User: The target is an antibiotic biosynthesis monooxygenase from Parachlamydiales: MFAVIYRGYVKTGCEAYYLECWTTVASYFVEECGALGSTLHKTDEGMWIAYSKWPDKATRDALWSSGKGEANAKLPLHVQEAINGLKLCLEEEKLLPEICMEVLEEIAPRRF

The starting nanobody, numbered sequentially along its chain, is: EVQLVESGGGLVQAGGSLRLSCVASGITISGLYMAWYRQPPGNERDWVATISSSTTFYADSVKGRFTVSRDNAKNTLYLQMNSLEPEDTATYYCWDIDNEIWGQGTLVTVSS

Predicted starting complex, target first:
């Protein structure tokens, strides 16, 4: 199982629009692309952090074209435009690389 | 020079409708990410809607009541506001997200 952290800072005033774009993209990835879930966070210091899980890295990577960060042209246009909306809302000077992780152990509450 | 000029604001009764315009000069808005924001009295600016090249995005508070559109021939952005509520009372601004250019705003007052 593969997990990834995306980190960045959202431009002042763009927060609600960023959240709408993120929800559009993350929902499509879970519903149509095999993503195993995604959670968006904001730290006390104002950093926005997304945590996303996938079956494997190749499944996630298939959604991006050559050159990381570019949406695959086979995604629906509204998803591609939401991805571009995320990029427009981020502070470019404060971009941080993704953190790729192998999931070693996961403990979750029982569901009945 | 790039200028965005909003118009069409005024006093309207609850349940009424109003159409705002934002005329752009010095830039062609076709294909740009253009947005409407509003600032209620004594509050911060809130995102209302964004139009990309082909996709529209809306804040939850206005979904189904407001429609953003663009007339490329007139280089003008529109916001059609229906079923207006007193909570929609605000100064409305158009915004070019990529160039970070704001208009001066147009006041909308919704009376009960």
């Amino acid at each position: 199982m593969f997990a990834v952290i995306y980190r960045g800072y959202v431009k002042t005033g763009c927060e609600a629009y960023y959240l709408e774009c993120w929800t559009t993209v993350a929902s499509y990835f879970v519903e149509e692309c095999g993503a195993l879930g995604s959670t968006l966070h904001k730290t006390d210091e104002g950093m926005w952090i997304a945590y996303s899980k996938w079956p494997d890295k190749a499944t996630r990577d298939a959604l991006w074209s050559s050159g990381k960060g570019e949406a695959n042209a086979k995604l629906p246009l509204h998803v591609q435009e939401a991805i571009n909306g995320l990029k427009l809302c981020l502070e470019e000077e404060k971009l941080l690389p993704e953190i790729c992780m192998e999931v070693l152990e996961e403990i979750a509450p029982r569901r009945f | 020079e790039v200028q965005l000029v909003e118009s069409g604001g005024g006093l309207v009764q609850a349940g009424g409708s109003l159409r705002l315009s934002c005329v752009a000069s010095g830039i062609t808005i076709s294909g740009l990410y253009m947005a409407w924001y509003r600032q209620p009295p004594g509050n911060e600016r809130d995102w209302v809607a964004t139009i990309s090249s082909s996709t529209t995005f809306y804040a939850d508070s206005v979904k189904g009541r407001f429609t953003v559109s663009r007339d490329n021939a007139k280089n003008t952005l529109y916001l059609q506001m229906n079923s207006l509520e007193p909570e929609d009372t605000a100064t409305y601004y158009c915004w070019d997200i990529d160039n970070e250019i704001w208009g001066q705003g147009t006041l909308v007052t919704v009376s009960s």

How does it sit on the target?

Model: Every structure and binding outcome discussed here is a computer prediction, with nothing measured. The nanobody lies against a mostly helical surface. In CDR2, S52, S53, S54 and T55 hydrogen-bond to target E81. Nanobody W47, T50, F57 and I97 gather around target Y17, while nanobody Y33 hydrogen-bonds to the target's N84 and E81 backbone and rests against its L88. Salt bridges join nanobody K63 to target E20 and nanobody E100 to target K11. This design is the reference until another improves on it.

User: What happens with Y33L, T55N and I97V in the nanobody?

Model: This design is predicted to bind worse. The nanobody shifts: L33 lacks tyrosine's hydrogen bonds and meets target Y17, N55 trades target E81 for E20, and V97 moves from target Y17 to K11 and C14. Nanobody W47 and T50 also lose target Y17. The new contacts apparently fail to make up for the old.

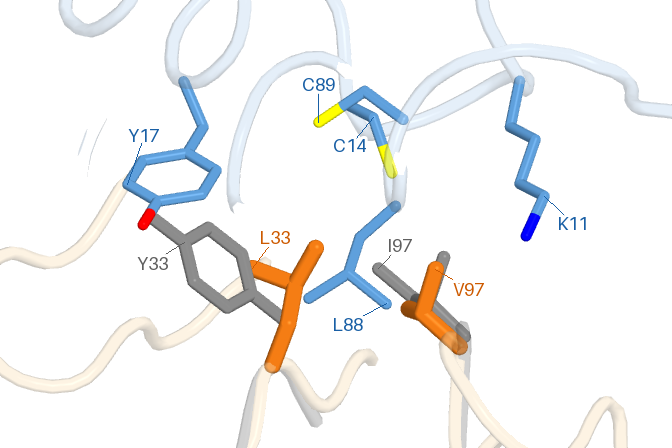
Y33L and I97V near target K11, C14, Y17 and L88, with the old binder laid onto the new pose (old side chains gray, new orange, target blue). Dashes in these pictures mark polar contacts in a single prediction; only those that persist from model to model count as bonds in the text.

User: And Y33I with S53R?

Model: Predicted binding is far worse, and the nanobody has no reliable placement. Both substitutions remove hydroxyls from residues that hydrogen-bond to target E81, a possible cause, though their effects cannot be separated.

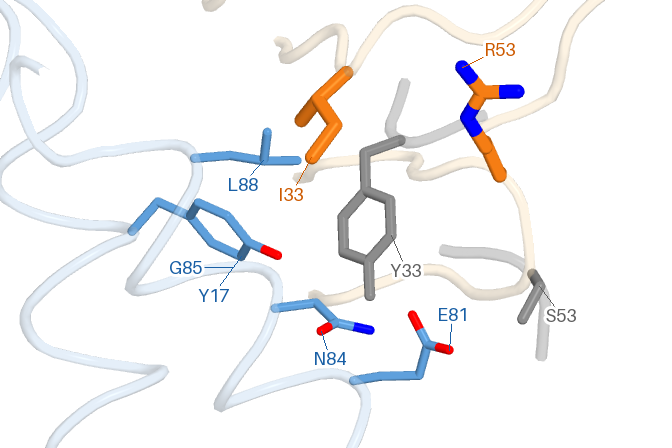
Y33I and S53R beside target Y17, E81, N84 and L88.

User: What does Y58F do?

Model: It leaves predicted binding about the same, so the reference stays. Either ring only grazes target E20, suggesting that the hydroxyl contributes little.

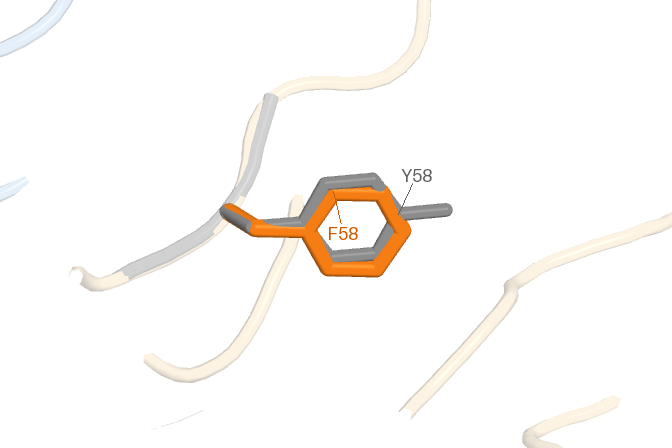
Y58F, with no target residue near enough to draw.

User: How about Y33Q, T50W and S54K?

Model: The combination is predicted to bind far worse. No trustworthy complex emerges. Tryptophan may crowd target Y17 where threonine fits, and the other substitutions may disturb hydrogen bonds to target E81 and N84.

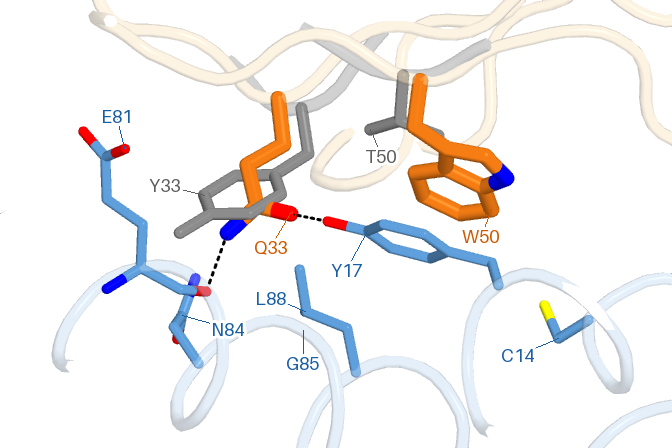
Y33Q and T50W near target C14, Y17, E81, N84 and L88.

User: What about Y33V, S53E and I97L?

Model: This design is predicted to bind better and becomes the reference. V33 keeps contact with target L88 but gives up tyrosine's hydrogen bonds, and L97 lies against target Y17 as isoleucine does. E53 replaces a hydrogen bond to target E81 with a nearby like charge, normally unfavorable. These contacts do not explain the gain.

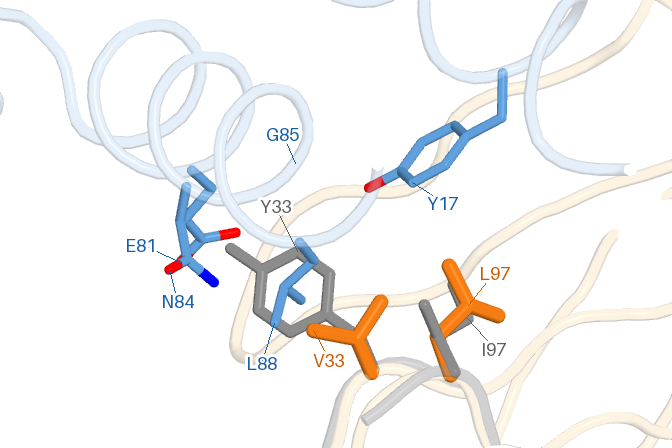
Y33V and I97L with target Y17, E81, N84 and L88.

User: What if E53S puts the serine back?

Model: The reversal is predicted to bind worse, although it restores the hydrogen bond to target E81 and removes the like charge. This isolates glutamate as preferable to serine here, for reasons the contacts do not reveal. E53 stays.

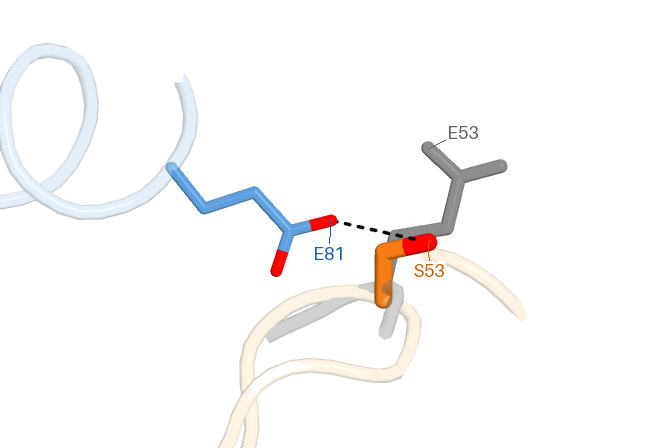
E53S beside target E81.

User: How do T50I and F57Y fare?

Model: Together they are predicted to bind worse. I50 adds target A16 to its contact with Y17, but Y57 loses phenylalanine's packing against target C21 and A82. Nanobody T55 also loses target H78 and its backbone hydrogen bond to target E81. Despite gains elsewhere, the added bulk may unsettle CDR2.

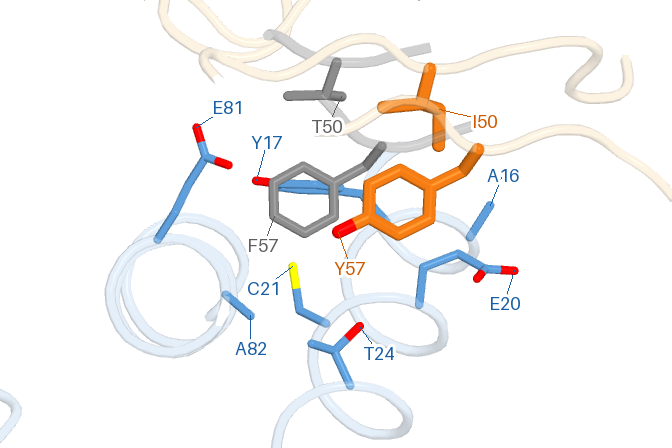
T50I and F57Y among target A16, Y17, E20, C21 and A82.

User: And S52H, S54R and T55Y?

Model: Binding is predicted to be far worse, with no dependable arrangement of the two proteins. All three original residues are small hydrogen-bond partners of target E81, and enlarging them together plausibly overcrowds that site.

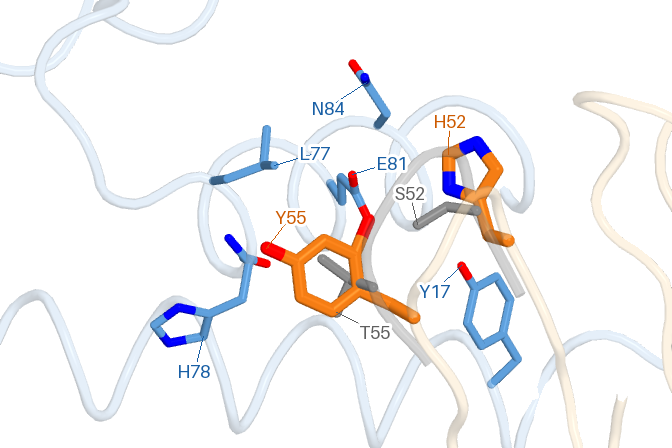
S52H and T55Y near target L77, H78, E81 and N84.

User: What about F57H alone?

Model: That one substitution is predicted to bind far worse, leaving the nanobody's position uncertain. In the reference, F57 nestles against target Y17, E20, C21 and A82. Histidine is smaller and more polar, and probably suits this patch poorly.

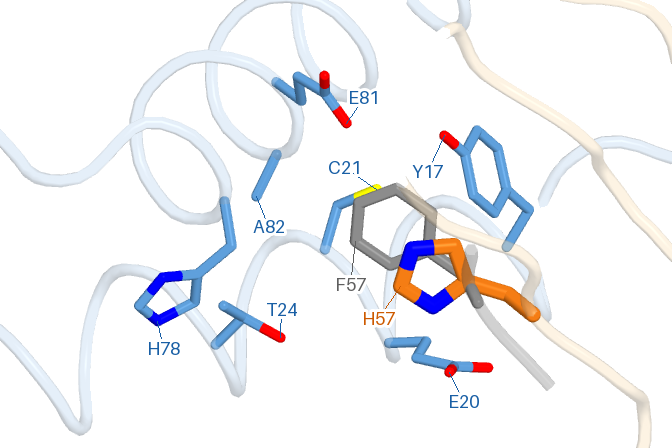
F57H amid target Y17, E20, C21 and A82.

User: What does S52D do?

Model: It is predicted to bind better, and D52 joins the reference. Serine hydrogen-bonds to target E81, whereas aspartate still rests against E81 but hydrogen-bonds to target N84. A carboxylate is a good acceptor for asparagine's amide, which may outweigh the repulsion between the acids.

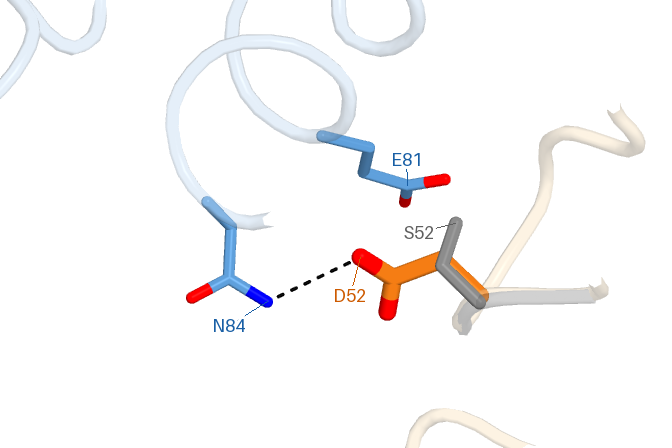
S52D with target E81 and N84.

User: And E53H?

Model: This design is predicted to bind far worse. Histidine removes the like charge but scarcely reaches target E81. Nanobody S54 loses its hydrogen bonds to that glutamate, as does the T55 backbone, so position 53 may influence how its neighbors sit.

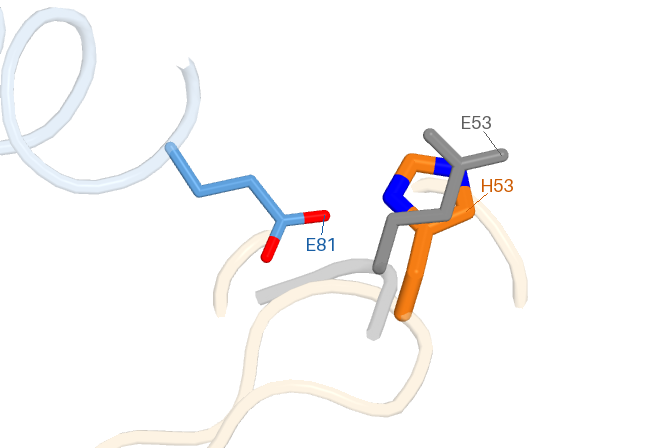
E53H next to target E81.

User: How about T50D, S54H and Y58W?

Model: Far worse binding is predicted, without a credible bound structure. A charge replacing threonine against target Y17 could be costly, but the substitutions near target E81 and E20 may contribute too.

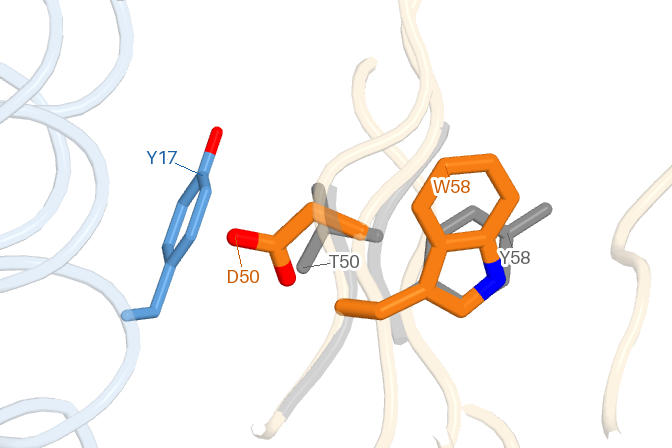
T50D and Y58W with target Y17, the variant laid onto the earlier design's pose.

User: What about T50L by itself?

Model: It too is predicted to bind far worse, and cannot be placed reliably. Every replacement tried for T50 is larger or charged, so the space beside target Y17 seems to suit a small, neutral residue, though only leucine is tested alone.

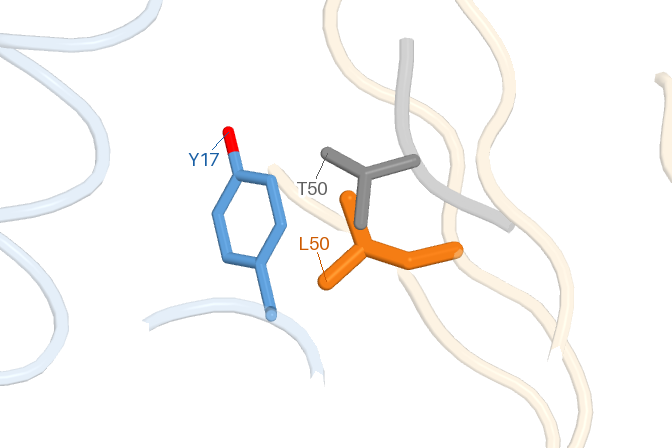
T50L beside target Y17.

User: What comes of V33A, D52G and E53D?

Model: These shorter side chains give a design predicted to bind far worse. A33 only brushes target L88, while G52 loses the hydrogen bond to target N84 and most contact with E81. Nanobody F57 also loses target C21. The D53 backbone gains a hydrogen bond to target E81, apparently too little to compensate.

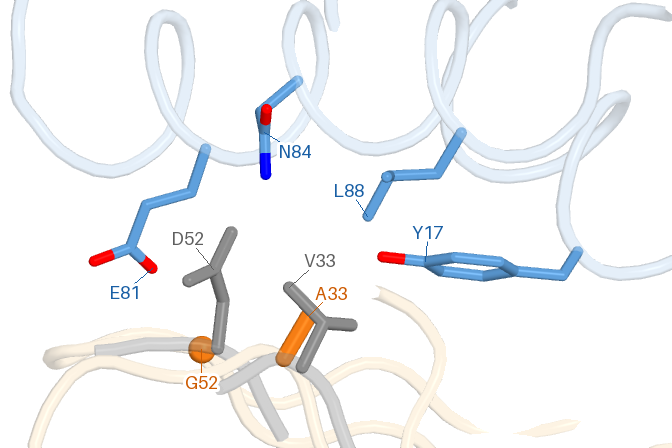
V33A and D52G near target Y17, E81, N84 and L88.

User: And F57L, L97Y and D98E?

Model: The prediction is far worse binding. L57 keeps target Y17 but loses E20, C21 and A82. Y97 adds contact with target L88, which D98 skims in the reference, while E98 finds no stable partner. Nanobody D52 also loses its hydrogen bond to target N84. Losing the ring at 57 is a plausible cause, but is not isolated here.

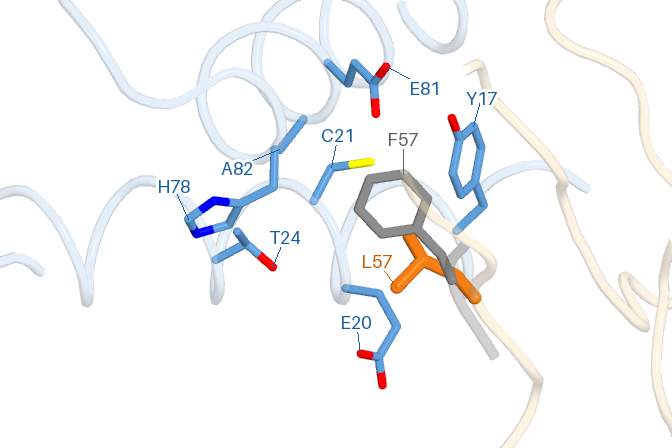
F57L among target Y17, E20, C21 and A82.

User: How does D52L with F57W fare?

Model: The pair is predicted to bind far worse, and no convincing complex forms. Leucine cannot make aspartate's hydrogen bond to target N84, and tryptophan may be too large for phenylalanine's place.

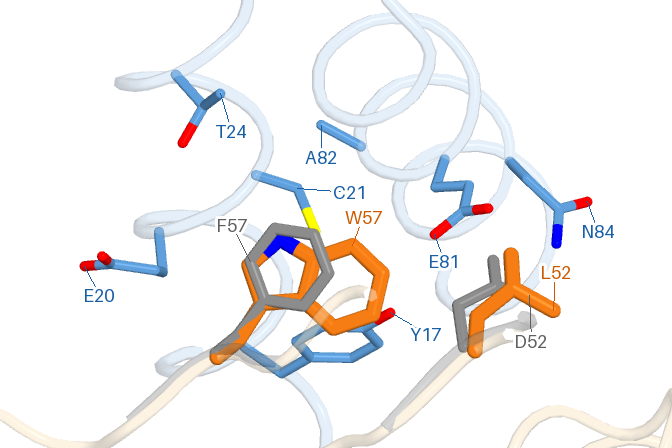
D52L and F57W near target Y17, E20, E81 and N84, the variant laid onto the earlier design's pose.

User: What does D98M do?

Model: Predicted binding is essentially unchanged, so D98 stays. Methionine packs against target L88, which aspartate hardly reaches, but the added nonpolar contact brings no clear benefit.

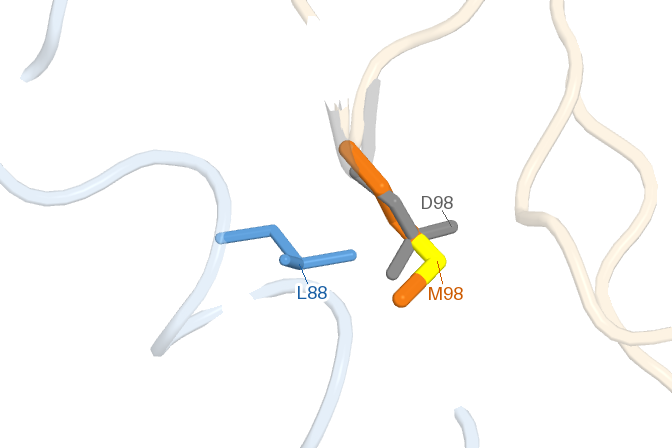
D98M beside target L88.

User: And S54H with Y58F?

Model: This design is predicted to bind better and becomes the reference. H54 keeps serine's backbone and side-chain hydrogen bonds to target E81 and adds packing against target L77 and E81. Nanobody F57 now meets that glutamate too. F58 remains at the fringe of target E20, and since Y58F alone is neutral in the starting design, H54 is the likelier source of the gain.

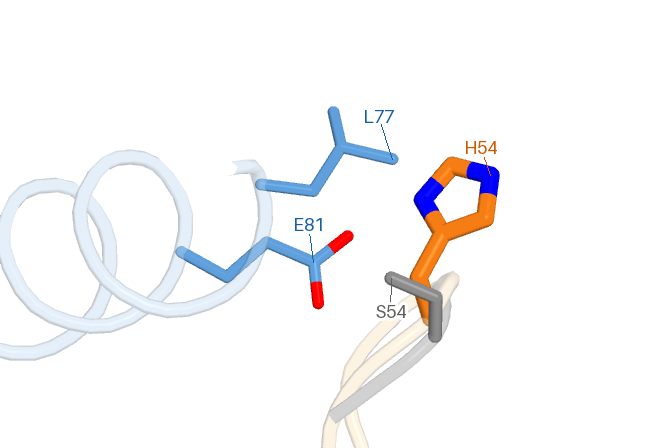
S54H with target L77 and E81.

User: Which design is best overall?

Model: The one carrying Y33V, S52D, S53E, S54H, Y58F and I97L, which is predicted to bind far better than the start and has a confidently modelled interface: EVQLVESGGGLVQAGGSLRLSCVASGITISGLVMAWYRQPPGNERDWVATIDEHTTFFADSVKGRFTVSRDNAKNTLYLQMNSLEPEDTATYYCWDLDNEIWGQGTLVTVSS

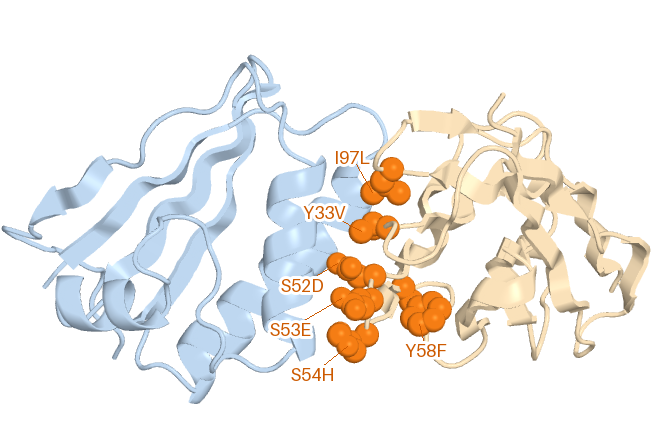
The whole final complex, target pale blue and nanobody pale orange, with side chains that differ from the start as orange spheres.

User: What does this target want from a binder?

Model: The predictions favor snug packing around target Y17, with phenylalanine at nanobody position 57, small, neutral threonine at 50, and W47 and L97 alongside. Around target E81 they favor hydrogen-bond donors at 54 and 55, with histidine at 54 also covering target L77. They prefer aspartate at 52, reaching target N84, and glutamate at 53, even though both sit near a like charge.

Nanobody V33 supplies nonpolar contact with target L88. The salt bridges from K63 and E100 and the hydrogen bond from Y37 to the target's G13 backbone persist, though their importance is untested. Nanobody positions 58 and 98 tolerate the single substitutions tried.

The predictions argue against replacing F57, adding bulk or charge at 50, putting serine or histidine at 53, enlarging 52, 54 and 55 together, or shrinking 33, 52 and 53 together.